Client: The target is a bacterial acetyltransferase: MKNNKDENYNYHEMKDYVFIGAYEGADCIGLAILTPVFNPCLFLYDLKVKCKMRGKGIGKQLIKASYQYAIANGYAGLYTVGQDNNLNACLFYLACGFEIGGLDTKIYENTKQSGKFDITFYMH

The starting nanobody is: QVQLQESGGGLVQAGGSLRLSCAASGTNRPIREMGWYRQAPGKERELVASIDLLGITDYADSVKGRFTISRDNAKNTVYLQMNSLKPEDTAVYYCAVELAYAIDDDDDFDYWGQGTQVTVSS

This is the structural model for those sequences.
């Protein structure tokens, strides 16, 4: 049971999503969406930056803000997942200060993506 | 491993209704996208409807106004309410899901159910 009114709480099992926006004046130019998971860290669910605004450090600022939010709210840090075939995302996470915490070589076994791995990234 | 269990298919008269359900299990990660595809004999599998974690939907033109997709994120379950069914809706309906990645994931659905038959008699 999930309320999707840009975001609202009230459920002990699965918490509401957290939206952190980056703005240029009144215009939202980037967005991070965070969600609690069964993990001490807060999960980075989605990270978007307007195409025209990419390459200006907005994604890194959103990660920094997300981390500060997580720490302020009692989480151990941030957690996210990248695929081995998305090199740019993996390099971005490392540049932001994430560290590799795990590898799942079996996540896509017997699927169309057989042979691809998930890489677990943490920021504590 | 993500496991998908569909239910709710069957035989129905034209103009009738069915509700399909699909429960996803075997993961603690958020599921970004859940959807329904269908495949009639001799035809290619086609998207019927999809819904993301925030509730944003997409529908095939042939089902708009008749079918409604919804999801219960607490149960990792997706539903397809099919109203005003037509013989052309006869197909095997497959549930599909995609796991969440925060940056630029254009991958198609990677986990598929076994399918449930929907037959609409004239």
């Amino acid at each position: 049971m999930k309320n999707n009114k840009d975001e609202n709480y009230n459920y002990h099992e699965m918490k509401d999503y957290v939206f952190i926006g980056a703005y240029e004046g009144a215009d939202c130019i980037g967005l991070a969406i965070l969600t609690p998971v069964f993990n001490p860290c807060l999960f980075l669910y989605d990270l978007k930056v307007k195409c025209k605004m990419r390459g200006k450090g907005i994604g890194k600022q959103l990660i920094k803000a997300s981390y500060q939010y997580a720490i302020a709210n009692g989480y151990a840090g941030l957690y996210t997942v990248g695929q081995d075939n998305n090199l740019n995302a993996c390099l971005f996470y490392l540049a932001c200060g994430f560290e590799i915490g795990g590898l799942d070589t079996k996540i896509y076994e017997n699927t169309k993506q057989s042979g691809k791995f998930d890489i677990t990234f943490y920021m504590h | 491993q993500v496991q998908l269990q569909e239910s709710g298919g069957g035989l129905v008269q034209a103009g009738g209704s069915l509700r399909l359900s699909c429960a996803a299990s075997g993961t603690n990660r958020p599921i970004r996208e859940m959807g329904w595809y269908r495949q009639a004999p001799g035809k290619e599998r086609e998207l019927v409807a999809s819904i993301d974690l925030l509730g944003i939907t997409d529908y095939a033109d042939s089902v708009k106004g008749r079918f409604t997709i919804s999801r219960d994120n607490a149960k990792n379950t997706v539903y397809l309410q099919m109203n005003s069914l037509k013989p052309e809706d006869t197909a095997v309906y497959y549930c599909a899901v995609e796991l969440a990645y925060a940056i630029d994931d254009d991958d198609d659905f990677d986990y598929w159910g076994q399918g449930t038959q929907v037959t609409v008699s004239s």

Consultant: All structures and outcomes here are computed predictions, unverified by measurement.

Client: Numbering sequentially along each chain, the first step puts glutamate in place of the binder's Asp108, a CDR3 residue with no lasting target contact. Would you expect this to destabilise the complex?

Consultant: No, predicted stability stays about the same. Glutamate keeps the charge and also finds no partner. The starting design remains the incumbent.

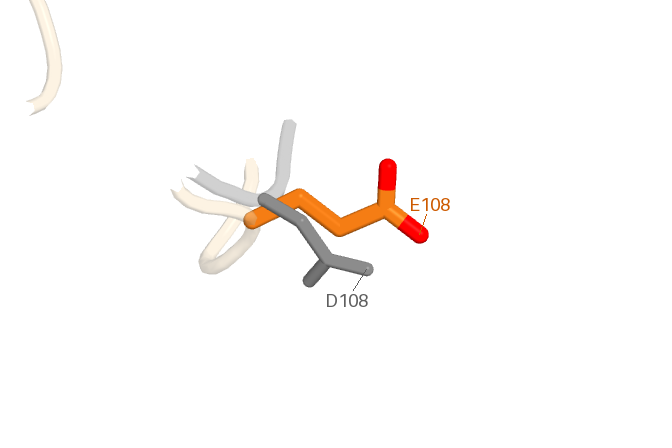
Glutamate in place of Asp108, old side chain gray and new orange, with no target residue (otherwise blue) near enough to draw. Throughout, dashed lines are the polar contacts of just the one model drawn; some don't hold up in repeat predictions, and the text doesn't count them.

Client: CDR3's Ala100 rests against the target's Tyr45. Does valine in its place strengthen or weaken the complex?

Consultant: It weakens the modelled complex greatly, leaving no reliable binding orientation. There may be no room for a branched side chain.

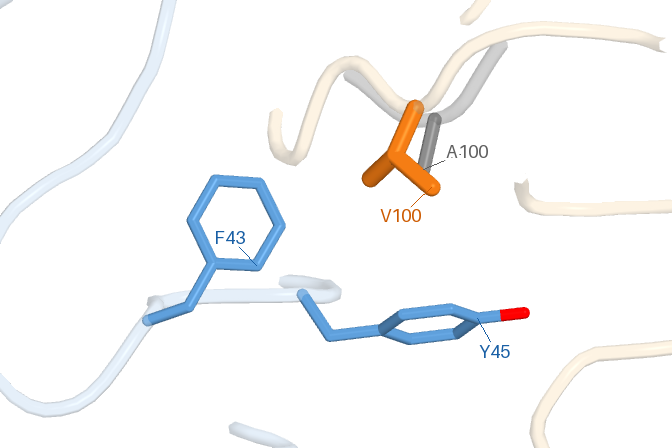
Valine in place of Ala100, with target Phe43 and Tyr45.

Client: Is valine in place of Leu54, which touches target Phe19 from CDR2, bad news for binding?

Consultant: Yes, predicted binding falls. Valine instead meets target Tyr9 and Met14 and forms a backbone hydrogen bond with Asn10. Elsewhere, binder Arg32 gains a salt bridge to target Asp46, while binder Leu99 loses target Ile107. The gains apparently fail to repay the losses.

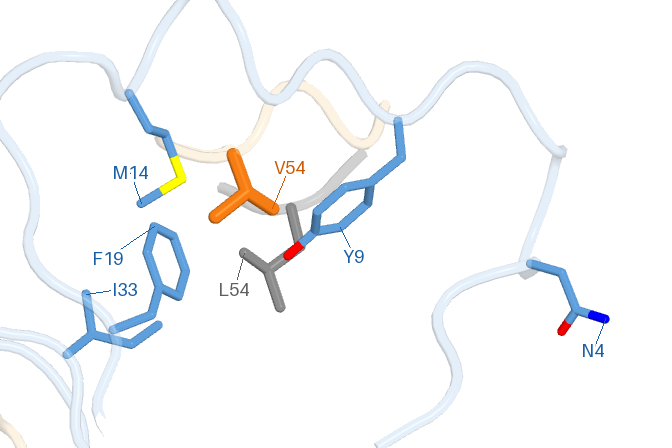
Valine in place of Leu54, with target Tyr9, Met14 and Phe19.

Client: CDR3's Ile103 nestles among target Leu47, Ala89, Phe92 and Tyr93. How does leucine in its place alter the interaction?

Consultant: The predicted interaction is diminished. Leucine keeps the same hydrophobic partners, and that Arg32 salt bridge appears again, so the contacts don't explain the loss.

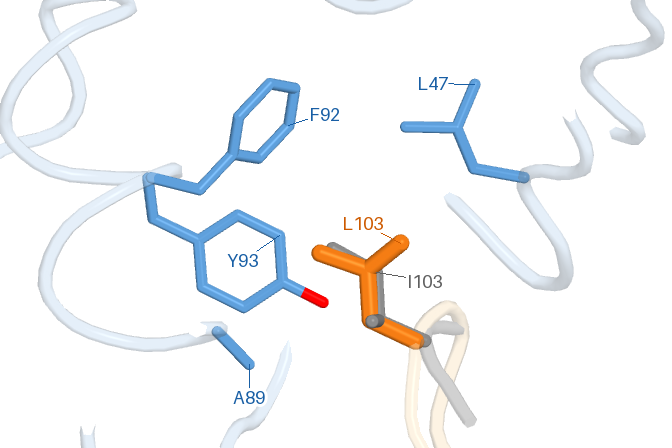
Leucine in place of Ile103, with target Leu47, Ala89, Phe92 and Tyr93.

Client: CDR3's Tyr101 lies against target Val81, Gly82 and Gln83, and both touches and hydrogen-bonds to Tyr108 and Asp118. With serine in its place, is the binder stronger or weaker than the incumbent?

Consultant: Far weaker in the prediction, with no dependable placement. Serine keeps a hydroxyl but probably lacks the bulk and reach this site needs.

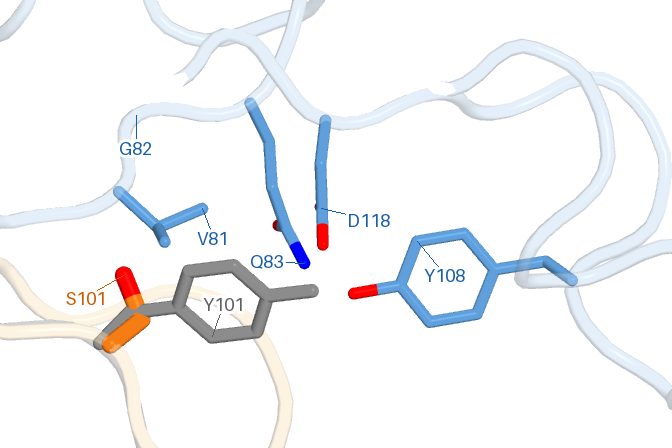
Serine in place of Tyr101, with target Val81, Gln83, Tyr108 and Asp118.

Client: Could tryptophan in place of CDR3's Asp107, which has no stable target contact, boost binding?

Consultant: No, it is expected to reduce binding sharply, and no clear docking emerges. Lost contacts can't explain this; the bulky ring or missing charge may disturb the loop.

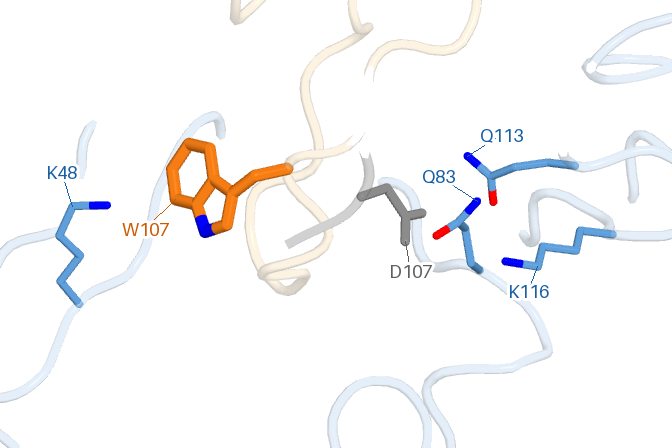
Tryptophan in place of Asp107, overlaid on the incumbent's pose, with target Lys48, Gln83, Gln113 and Lys116.

Client: Take serine in place of Tyr101, beside target Gln83, with methionine in place of Ile103, beside target Phe92. Would you expect the pair to destabilise the complex?

Consultant: Yes, the modelled complex is severely destabilised, its arrangement uncertain. Serine alone does similar harm, and flexible methionine offers no apparent rescue.

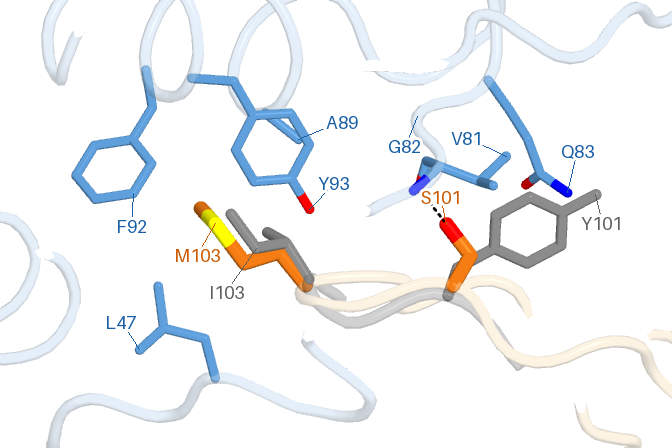
Serine and methionine in place of Tyr101 and Ile103, with target Leu47, Gln83, Phe92 and Tyr93.

Client: Now valine in place of Leu54, by target Phe19, joins methionine in place of Tyr101, which bonds to target Tyr108 and Asp118. Does this strengthen or weaken the complex?

Consultant: It is predicted to weaken it. Valine again meets target Tyr9 and Met14. Methionine keeps target Val81, Gly82 and Gln83 but loses the hydrogen bonds. Since valine alone is also worse, methionine's share is unclear.

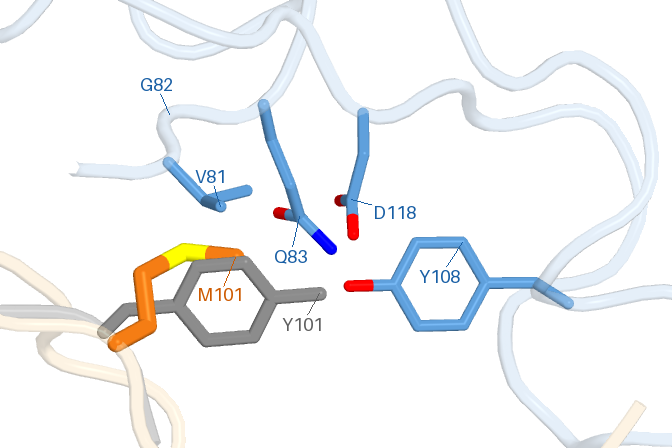
Methionine in place of Tyr101, with target Val81, Gln83, Tyr108 and Asp118.

Client: In CDR3, Leu99 touches target Ile107, while Ala102 touches target Leu44 and Asp46 and pairs backbones with Leu47. Are phenylalanine in place of Leu99 and tryptophan in place of Ala102 bad news?

Consultant: Yes, very bad for predicted binding, with no trustworthy fit. Tryptophan plausibly crowds the closely paired backbones, though neither mutation is tested alone.

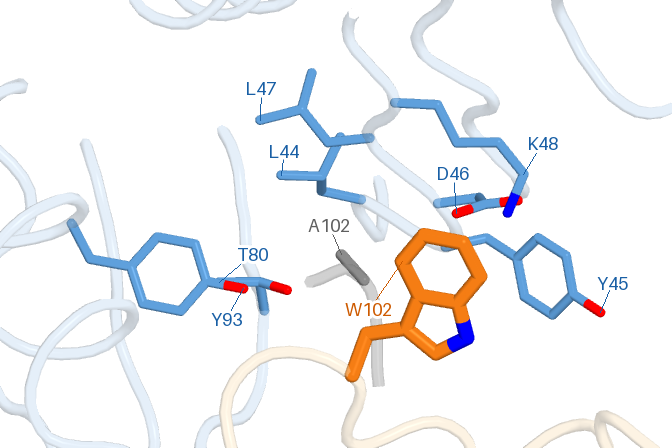
Tryptophan in place of Ala102, overlaid on the incumbent's pose, with target Leu44, Asp46 and Leu47.

Client: CDR3's Tyr111 leans on target Tyr108 and Thr111 and hydrogen-bonds to the backbone of Ile107. How does phenylalanine in its place alter the interaction?

Consultant: The computed interaction is enhanced, making this the incumbent. The ring loses the hydrogen bond but lies against all those residues. The binder shifts, and its Leu54 trades target Phe19 for Tyr45. This target loop may suit a nonpolar ring.

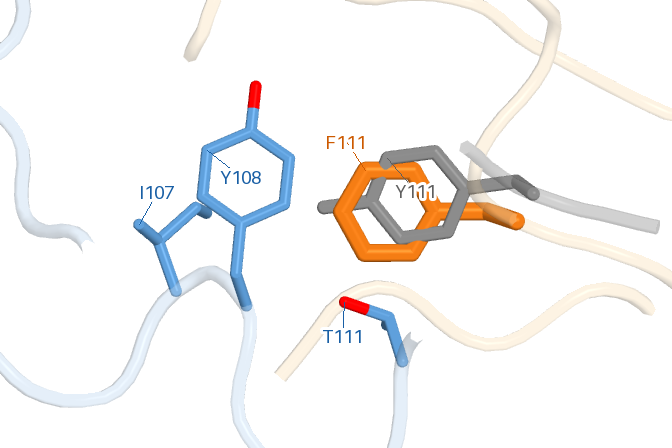
Phenylalanine in place of Tyr111, with target Ile107, Tyr108 and Thr111.

Client: Next come valine in place of Pro30 and aspartate in place of Arg32, both in CDR1, plus arginine in place of Tyr101. On the target, the proline touches Val37 and Phe43, the old arginine hydrogen-bonds to Tyr45, and the tyrosine spans Val81 to Gln83 while bonding to Tyr108 and Asp118. Is this variant stronger or weaker?

Consultant: Stronger, as modelled, and it becomes the incumbent. The binder shifts again: Val30 touches target Phe43, Asp32 hydrogen-bonds to target Tyr45, and Arg101 lies along target Gln83 and bonds to Tyr108. Arginine may combine the reach serine lacks with the hydrogen bonding methionine lacks, but no single mutation can take the credit.

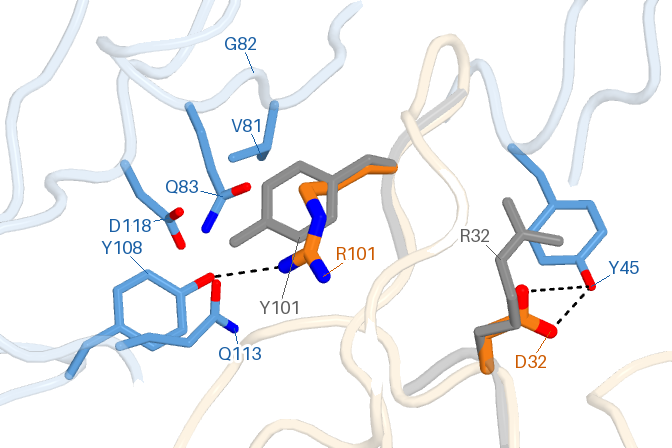
Arginine in place of Tyr101 and aspartate in place of Arg32, with target Tyr45, Gln83, Tyr108 and Asp118.

Client: Could asparagine in place of Asp58, a CDR2 residue with no regular target partner, boost binding?

Consultant: No, predicted binding stays level, and the incumbent stands. Asparagine also lacks a partner, so this charge probably matters little, although binder Ile103 loses a backbone hydrogen bond to target Asn86.

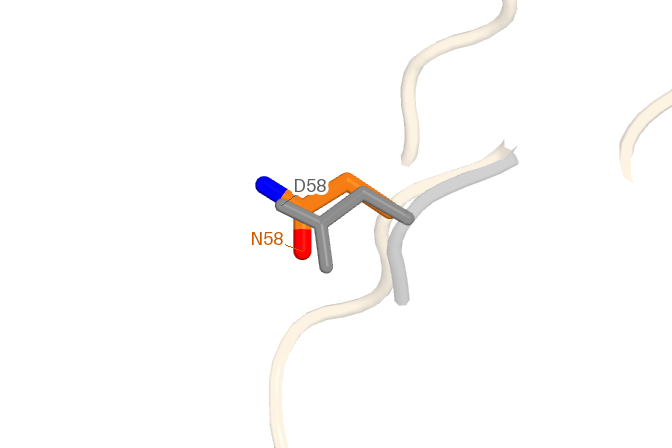
Asparagine in place of Asp58, with no target residue near enough to draw.

Client: Consider lysine in place of CDR3's Glu98, which makes no lasting contact, with tyrosine in place of Phe111, against target Ile107, Tyr108 and Thr111. Would you expect destabilisation?

Consultant: No, computed stability is about the same, so neither is kept. Tyrosine regains its bond to target Ile107, and lysine finds no partner. A benefit from lysine might offset a cost from tyrosine.

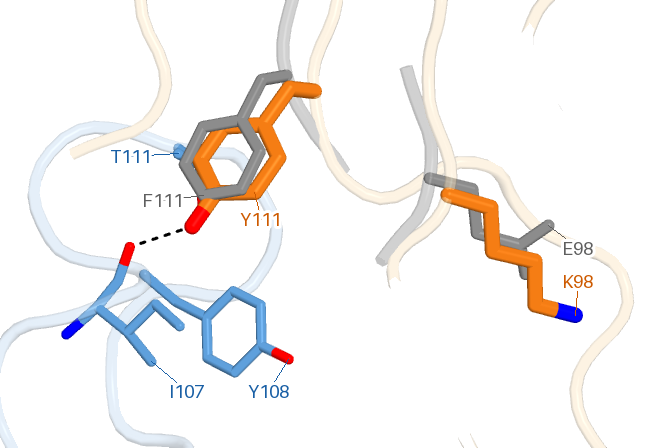
Lysine in place of Glu98 and tyrosine in place of Phe111, with target Ile107, Tyr108 and Thr111.

Client: Does lysine in place of Glu98 with glutamate in place of Asp108 strengthen or weaken the complex? Neither old residue holds on to the target.

Consultant: It strengthens the predicted complex, giving a new incumbent. Neither new residue makes a steady contact, so contacts don't explain it. Reduced negative charge may help this acidic loop, but lysine is never tested alone.

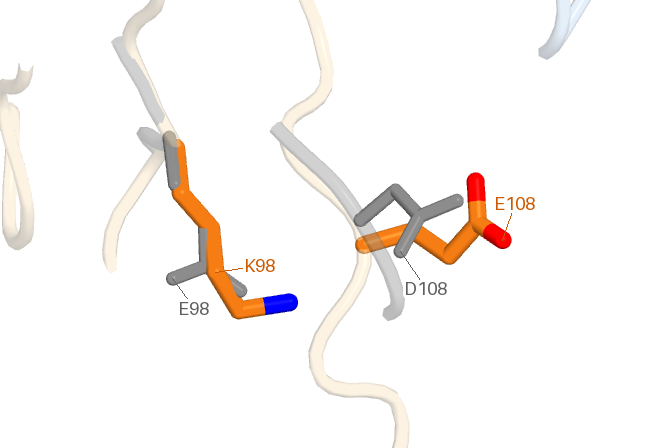
Lysine in place of Glu98 and glutamate in place of Asp108, with no target residue near enough to draw.

Client: Is serine in place of CDR3's Asp106, which only grazes target Gln113, bad news?

Consultant: No, neither good nor bad for predicted binding, so the incumbent stays. Serine loses that faint contact, which probably contributes little.

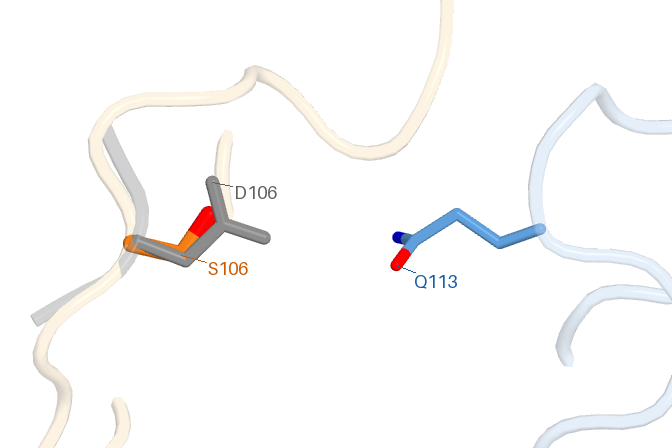
Serine in place of Asp106, with target Gln113.

Client: Which design is best overall?

Consultant: The one carrying Val30, Asp32, Lys98, Arg101, Glu108 and Phe111, with a confidently modelled interface and far better predicted binding than the start: QVQLQESGGGLVQAGGSLRLSCAASGTNRVIDEMGWYRQAPGKERELVASIDLLGITDYADSVKGRFTISRDNAKNTVYLQMNSLKPEDTAVYYCAVKLARAIDDDDEFDFWGQGTQVTVSS

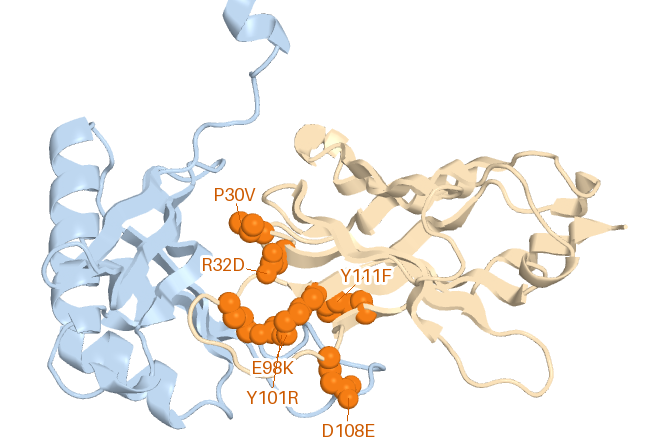
The final complex, target pale blue and binder pale orange, with side chains that differ from the start as orange spheres.

Client: What does this target want from a binder?

Consultant: The predictions favor an interface led by CDR3. They prefer small alanines at 100 and 102 against the target strand from Phe43 to Leu47, and isoleucine at 103 by target Phe92 and Tyr93. Position 101 appears to suit a long hydrogen-bond donor reaching target Tyr108, while nonpolar Leu99 and Phe111 cover that same loop and Asp110 bonds to target Gln113.

In support, binder Arg29 forms a salt bridge with target Asp118, binder Val30 meets target Phe43, and binder Asp32, Leu53 and Leu54 gather around target Tyr45. Lys98 and Glu108 are favored together despite making no steady contact.

The predictions discourage valine at binder positions 54 or 100, serine at 101, leucine at 103, tryptophan at 107, and enlarging 99 and 102 together.